Q: This site mixes charged and greasy side chains across helices and loops, so a binder has to bury the greasy ones without stranding the charges. The target is the UPF0235 protein A11Q_525 from Pseudobdellovibrionaceae: MKLKVLIQPNAKKSEAIGLHDGAVKIKIKAPPVDGAANEALIAFISKTLSIPKKNVTILHGHTGRNKLLEIDYDANVDDVIRLLCQDR

The starting binder is a nanobody, numbered sequentially along its chain: QVQLVESGGGLVQPGGSLRLSCAASGFTISTGVMGWYRQAPGKQRELVARFTPAGEITYADSVKGRFTISGDNAKNTVYLQMNSLKPEDTAVYYCNAAVPVPGRPSRRRLYWGQGTQVTVSS

A model of the two together, with the target as the first chain:
């Protein structure tokens, strides 16, 4: 499945905080350096969905805050958003 | 075929307790990411509690210290023990599972139960 995300680096904790213009807004505990933020994003998705990191691929937006992910996960996007967005 | 069947909902007074059950069939709960979600009228469905095959447990802040998620592998059943219930806990509670796909073991498929109503009122 494909998932649009909007990342916010320099967070104290990685967490998905809601939907914004069709993208999931995700705070990332990593500096705003391309490789670090991307690795932290992949790790967050992998851990939250309990799938291997290799099953999470950034298809587009490697250097931007808006990213398109390919996730090897058999669900509709709304259900994945519910799994990622934990009420605090 | 994977099925999740919730039970144990009902009407209870504030301060009361309920235990929800989710009987799973078609997979072994030890392999699934198992959880409880709830949806109050006019609200979005929200996470209540979840556990992973690795043993990580997550609770919504609003239920920490009051609710406990657990599993019984022998009965293939997931429980939600709900104590010190409040009117704000009134919702339909859904069992959820992310289950490994046969033949593609690193891929998961989501399943939902039909839900069980919990009403906390005087």
């Amino acid at each position: 499945m494909k998932l649009k995300v909007l990342i916010q680096p320099n967070a104290k904790k990685s967490e998905a905080i809601g939907l914004h213009d069709g993208a999931v807004k995700i705070k990332i505990k990593a500096p705003p350096v391309d490789g670090a933020a991307n690795e932290a994003l992949i790790a967050f998705i992998s851990k939250t969905l309990s799938i291997p990191k290799k099953n999470v691929t950034i298809l587009h937006g490697h250097t931007g805050r808006n990213k398109l992910l390919e996730i090897d996960y058999d669900a509709n996007v709304d259900d994945v958003i519910r799994l990622l967005c934990q009420d605090r | 075929q994977v099925q999740l069947v919730e039970s144990g909902g009902g009407l209870v007074q504030p301060g009361g307790s309920l235990r929800l059950s989710c009987a799973a069939s078609g997979f072994t709960i030890s392999t699934g990411v198992m959880g409880w979600y709830r949806q109050a009228p006019g609200k979005q469905r929200e996470l209540v509690a979840r556990f992973t095959p690795a043993g990580e447990i997550t609770y919504a802040d609003s239920v920490k210290g009051r609710f406990t998620i657990s599993g019984d592998n022998a009965k293939n059943t997931v429980y939600l023990q709900m104590n010190s219930l409040k009117p704000e806990d009134t919702a339909v509670y859904y069992c959820n599972a992310a289950v490994p796909v046969p033949g593609r073991p690193s891929r998961r498929r989501l399943y939902w139960g039909q839900g069980t109503q919990v009403t906390v009122s005087s």

How does it sit on the target?

A: The predictions give it no reliable placement. Every structure and binding effect here comes from computation, not from the bench. Each mutant is built on the running best and compared with it.

Q: What is the predicted consequence of R108Y, in the binder's CDR3?

A: Probably weaker engagement. An aromatic ring replaces a flexible cation, but neither version docks convincingly, so no contact explains the drop.

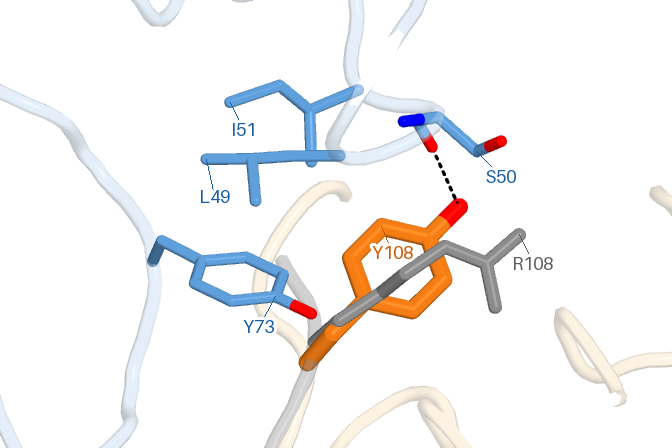
R108Y near target L49, S50, I51 and Y73, with the old side chain gray, the new one orange and target residues blue. In every panel, a dashed line is a polar contact in that particular model; the discussion ignores those that don't recur across predictions.

Q: Does A98M, also in CDR3, weaken binding?

A: Yes, it is predicted to. Methionine needs more room than alanine, though with both placements uncertain, crowding is only a guess.

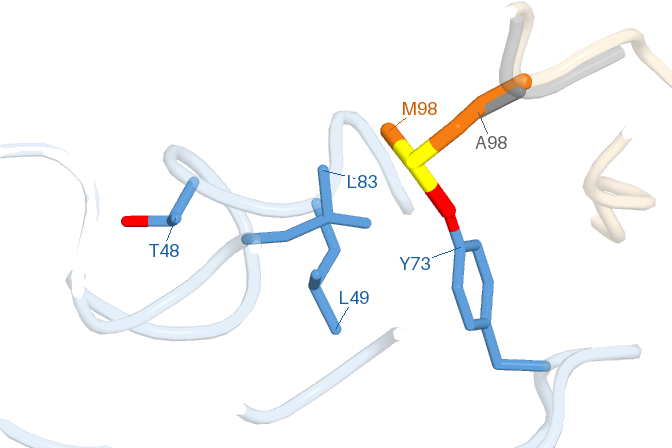
A98M with target T48, L49, Y73 and L83.

Q: Should I worry that L110Y, later in that loop, might wreck binding?

A: Binding is predicted to worsen. Tyrosine is larger and more polar than leucine, but there is still no dependable interface to interpret.

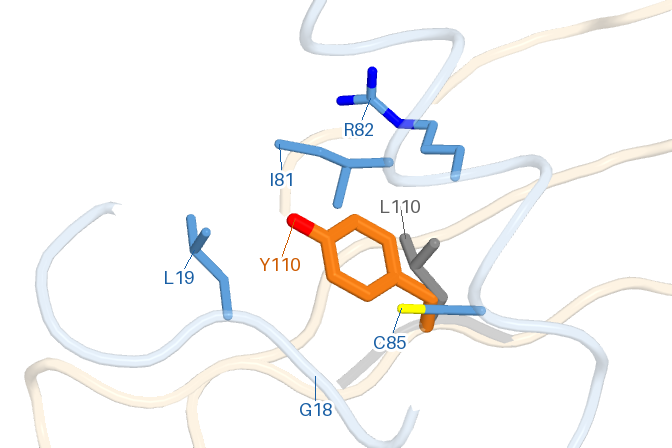
L110Y with target G18, L19, I81, R82 and C85, the old binder laid onto the new pose.

Q: True or false: R107S, in CDR3, strengthens binding.

A: True, predicted binding improves, and a well-defined complex appears. Binder S107 rests against target D72 and hydrogen-bonds to both its side chain and its backbone. A short polar residue may fit this target loop better than a long arginine. R107S becomes the running best.

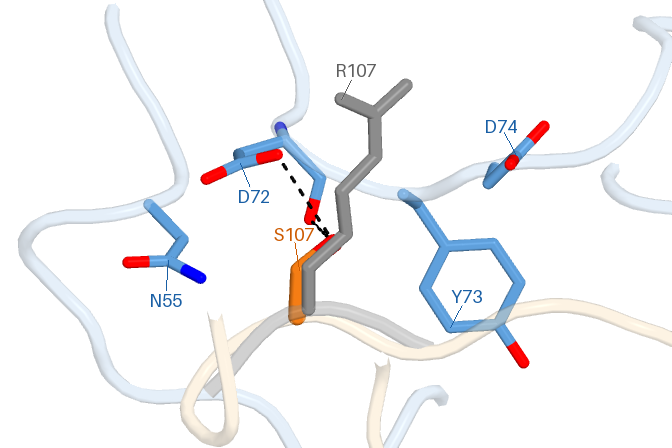
R107S with target N55, D72, Y73 and D74.

Q: With R104I, in CDR3, does the binder become less sticky?

A: Yes, far less sticky in the prediction. Binder R104 forms a salt bridge with target D72. Isoleucine offers that carboxylate neither charge nor hydrogen bonds, and the placement becomes uncertain.

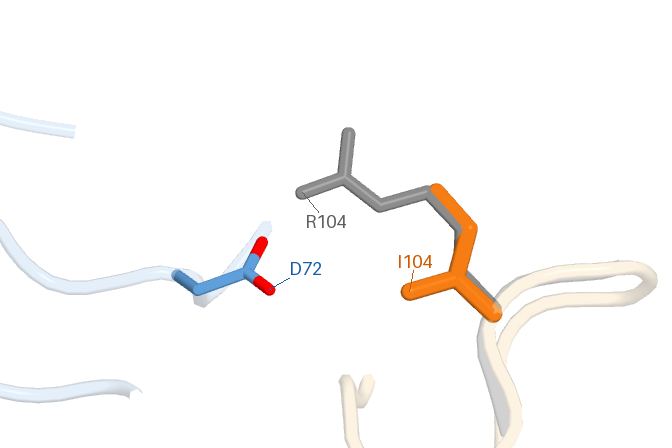
R104I with target D72.

Q: Does L110S make this a weaker binder?

A: Yes, a much weaker one is expected. Binder L110 makes a backbone hydrogen bond with target D74 and nestles against A75 and the helical D79 and L83. Serine probably cannot fill that space, and no reliable docking remains.

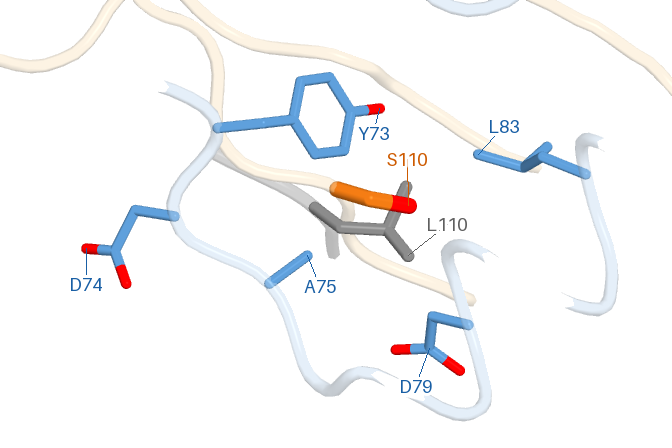
L110S with target Y73, D74, A75, D79 and L83.

Q: What should V33Y, in CDR1, do to engagement?

A: Probably weaken it greatly. Binder V33 only grazes target S50, yet with tyrosine the complex loses definition. There may be no room for a ring.

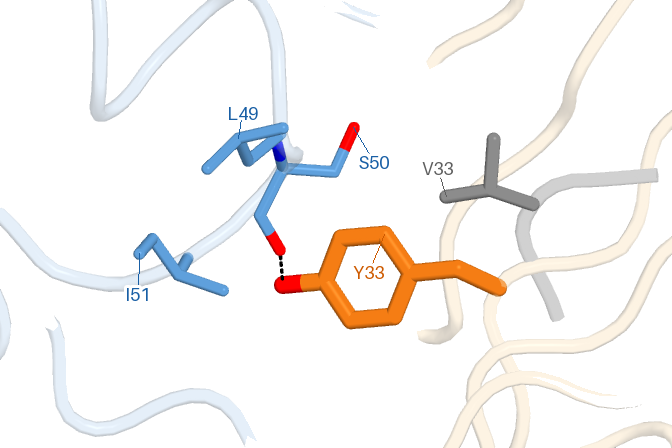
V33Y with target L49, S50 and I51.

Q: Does S107G weaken binding?

A: Yes, according to the predictions. Glycine removes the hydroxyl and the small surface that serine presents to target D72, and the docking becomes doubtful. Having outdone both arginine and glycine, serine seems a suitable size here.

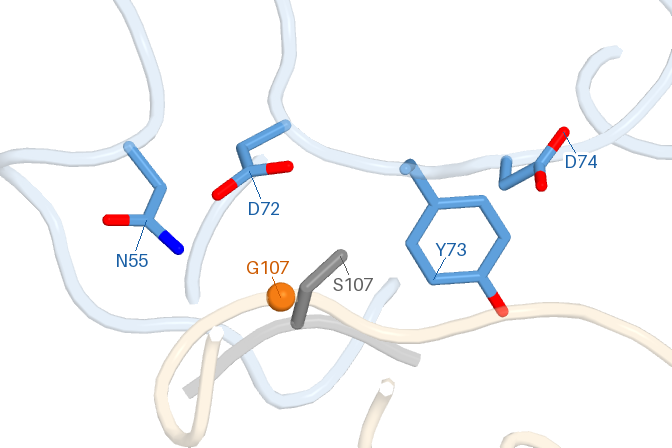
S107G with target N55, D72, Y73 and D74.

Q: Might A98G damage binding?

A: No, it should enhance it greatly. Alanine and glycine both just brush target Y73, and binder S107 stops packing against D72, so the contacts don't explain the gain. Perhaps glycine lets the base of CDR3 settle more comfortably. A98G joins R107S in the running best.

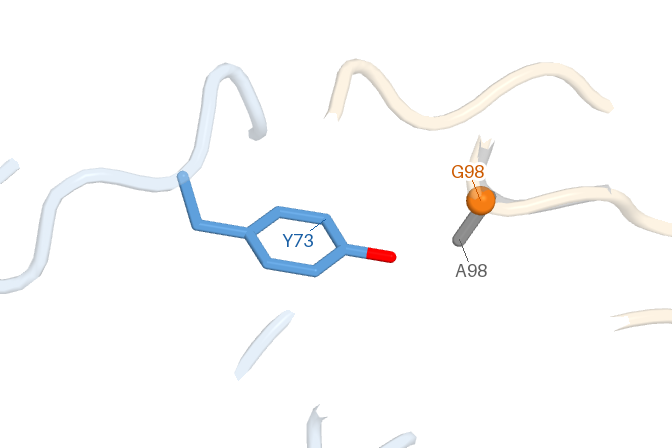
A98G with target Y73.

Q: True or false: R109F, in CDR3, strengthens binding.

A: False; computed binding gets much weaker. Binder R109 lies against target D74 and forms a salt bridge with it. Phenylalanine has bulk but no charge, which likely explains why the binder no longer finds a clear position.

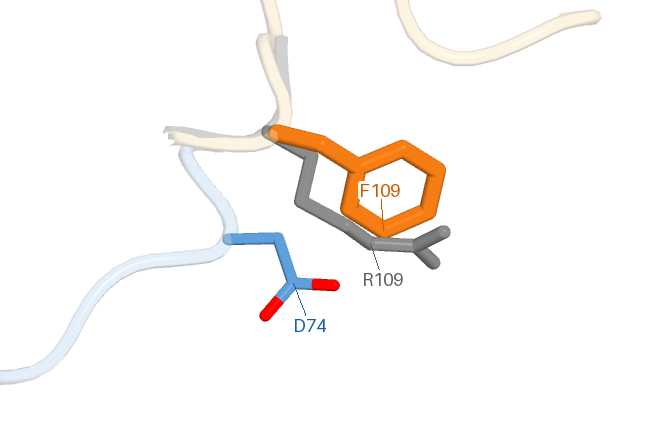
R109F with target D74, the mutant laid onto the earlier design's pose.

Q: Is the binder less sticky with R104N?

A: No, it is predicted to be about equally sticky. The salt bridge to target D72 dwindles to a faint touch, and binder D61 comes near the like-charged target D87. The bridge thus looks dispensable. Asparagine may succeed in replacing arginine where isoleucine does not because it is polar, although only this mutant also has G98. The running best keeps R104.

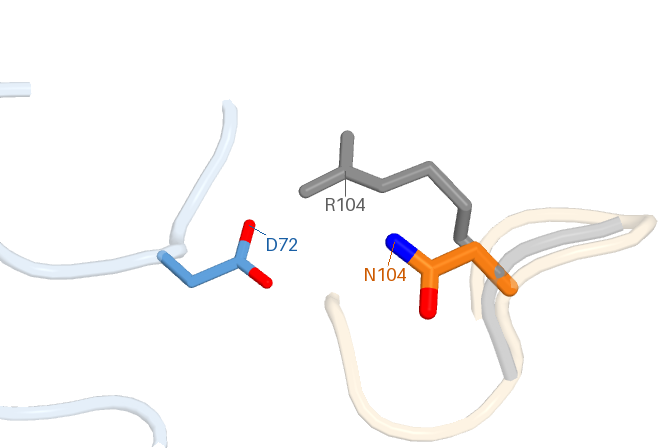
R104N with target D72.

Q: Does G98V make a weaker binder?

A: Yes, weaker as modelled. Where glycine skims target Y73, valine presses on S50, and the binder shifts. Binder V33 and Y37 gain packing on target S50 and L83, and binder L47 trades packing on Q86 for a backbone hydrogen bond. But binder R50 loses its hydrogen bond to the L83 backbone, and binder E56 its salt bridge with target K47. Together with methionine and alanine, this suggests that position 98 prefers minimal bulk.

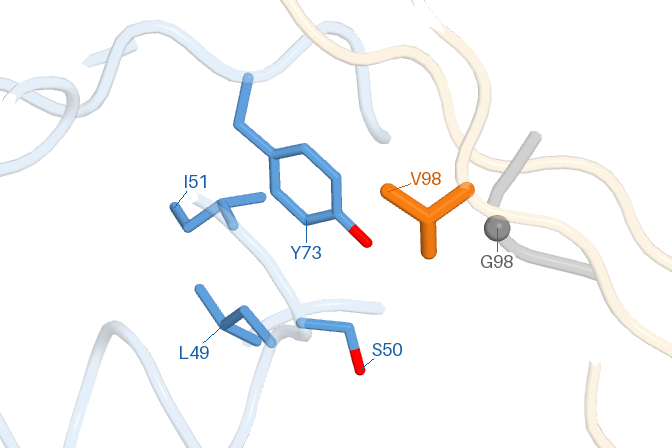
G98V with target L49, S50, I51 and Y73.

Q: What is the expected effect of S106F, in CDR3?

A: Probably much weaker engagement. Both residues lean on target P52 and hydrogen-bond to N55 through their backbone, so the contacts leave the loss unexplained. The ring may be hard to accommodate in this stretch of loop.

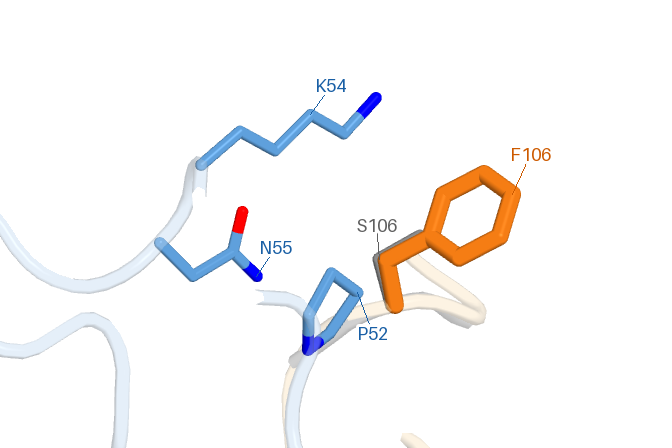
S106F with target P52, K54 and N55.

Q: Does L110I weaken binding?

A: Yes, sharply, in the predictions. The arrangement that sets leucine against target D74, A75, D79 and L83 is no longer dependable. Isoleucine is just as greasy but branches nearer the backbone. With tyrosine and serine also faring worse, leucine's particular shape seems to matter.

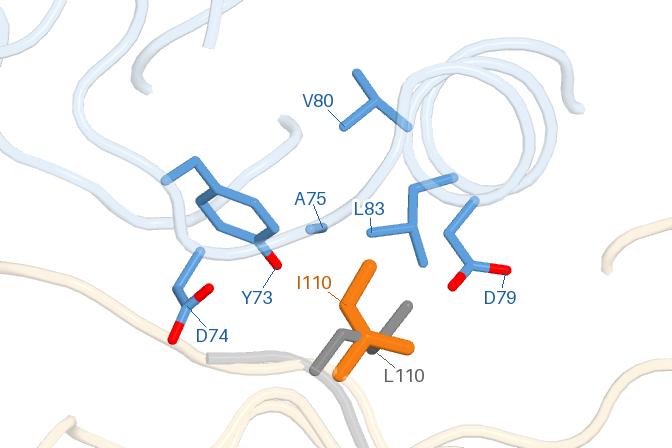
L110I with target Y73, D74, A75, D79, V80 and L83.

Q: Is V33N a threat to binding?

A: Yes, binding is predicted to worsen greatly. Valine lightly touches target L49 and S50, and asparagine adds a glancing contact with T48. Binder Y37 and L110 gain packing on target L83 and Y73, and binder R45 leaves the like-charged target R82, but binder R50 loses its hydrogen bond to the L83 backbone. These mixed changes hardly account for so large a drop. Given the tyrosine result too, position 33 may need something compact and nonpolar.

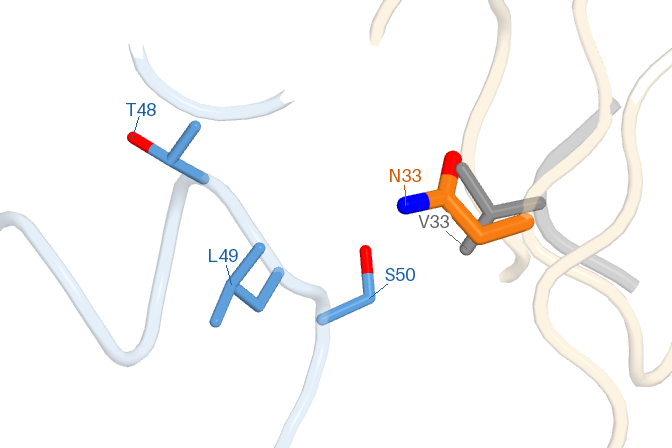
V33N with target T48, L49 and S50.

Q: True or false: S106M strengthens binding.

A: False; predicted binding gets weaker. Methionine keeps serine's contacts with target P52 and N55 and also reaches K54, while binder D61 gains a salt bridge with target R88. Added contacts don't explain a loss, but as with phenylalanine, bulk may be the cost.

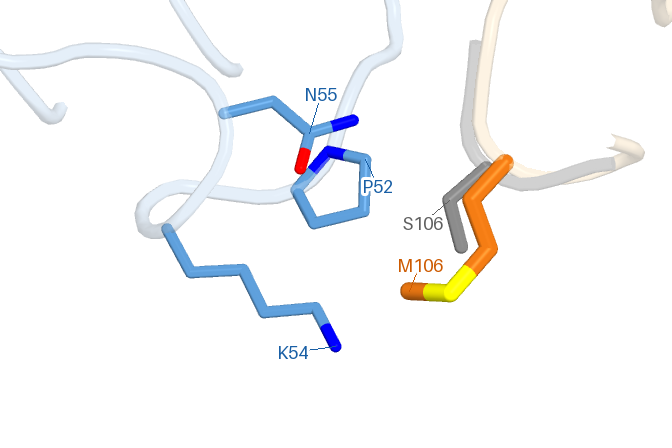
S106M with target P52, K54 and N55.

Q: Does R108L make the binder less sticky?

A: Yes, the computed loss is large. Binder R108 hydrogen-bonds to the backbone of target S50, lies along I51 and Y73, and pairs backbone to backbone with D74. With leucine, the placement is unreliable. Like tyrosine, it presumably cannot match arginine's long, flexible stem and hydrogen-bonding tip.

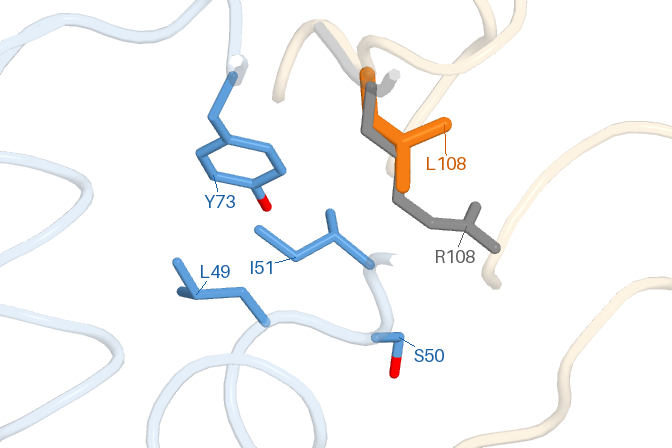
R108L with target L49, S50, I51 and Y73.

Q: Is the S106G mutant a weaker binder?

A: Not weaker; stronger, in fact, by prediction. Serine's packing on target P52 and backbone bond to N55 give way to light touches on I51, P52, N55 and D72. Binder S107 packs against D72 again but loses its hydrogen bonds there, and the R104 salt bridge goes too. Those contacts don't explain the gain, though the preference for glycine over serine, methionine and phenylalanine suggests that the loop benefits from room or backbone freedom. S106G is carried forward.

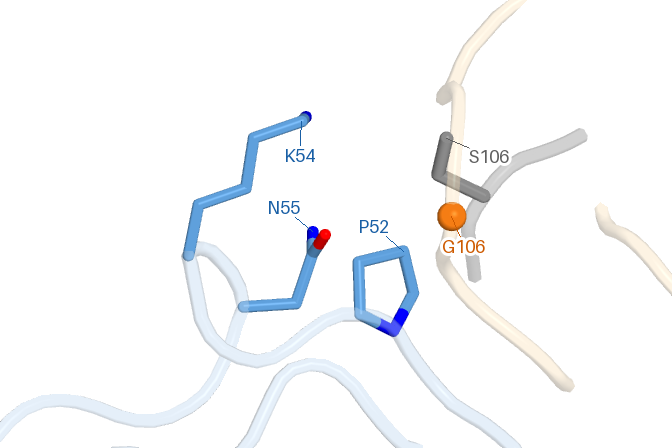
S106G with target P52, K54 and N55.

Q: What should G55K, in CDR2, do to engagement?

A: Probably very little. Neither glycine nor lysine keeps a lasting contact with the target, so the added charge has no evident partner. The running best is unchanged.

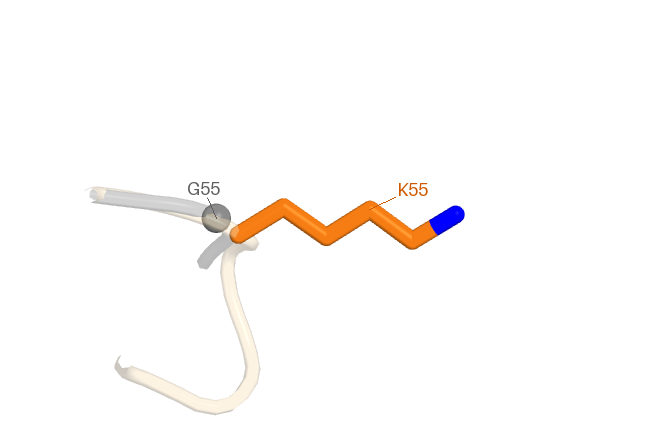
G55K, with no target residue close enough to be drawn.

Q: Which design is best overall?

A: The one carrying A98G, S106G and R107S, which has a confidently modelled interface and is predicted to bind far better than the start: QVQLVESGGGLVQPGGSLRLSCAASGFTISTGVMGWYRQAPGKQRELVARFTPAGEITYADSVKGRFTISGDNAKNTVYLQMNSLKPEDTAVYYCNAGVPVPGRPGSRRLYWGQGTQVTVSS

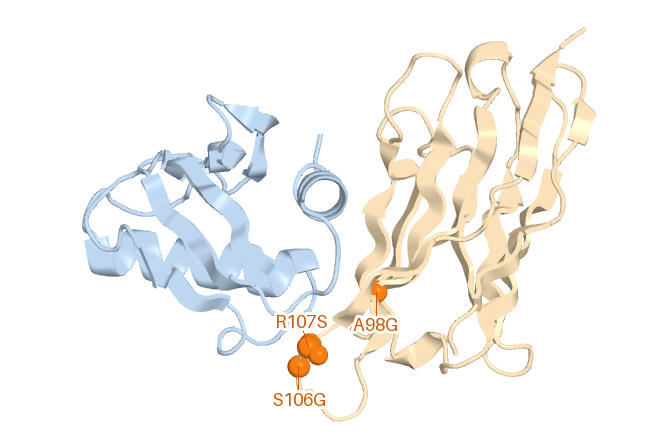
The whole final complex, target pale blue and binder pale orange, with side chains that differ from the start as orange spheres.

Q: What does this target want from a binder?

A: The predictions favor a CDR3 that lies backbone to backbone along target D72 to D74. Binder R108 pairs with that stretch while its side chain covers I51 and Y73 and reaches the S50 backbone. R109 supplies a positive charge for D74, and L110 a fitted hydrophobic group against A75, D79 and L83. Just before them, binder P105 makes a backbone hydrogen bond to target N55, and S107 rests on D72.

Around that core, binder Y37 and R45 lean on target R82, L47 lies against Q86, R50 hydrogen-bonds to Q86 and the T48 backbone, and W112 packs and hydrogen-bonds with D79. No mutant tests these side chains.

The predictions also favor glycine at binder positions 98 and 106, serine at 107, a compact valine at 33 and probably a polar residue at 104. They argue against bulk at 98 or 106, against trading R108 or R109 for a hydrophobic residue, and against reshaping L110 even as subtly as to isoleucine.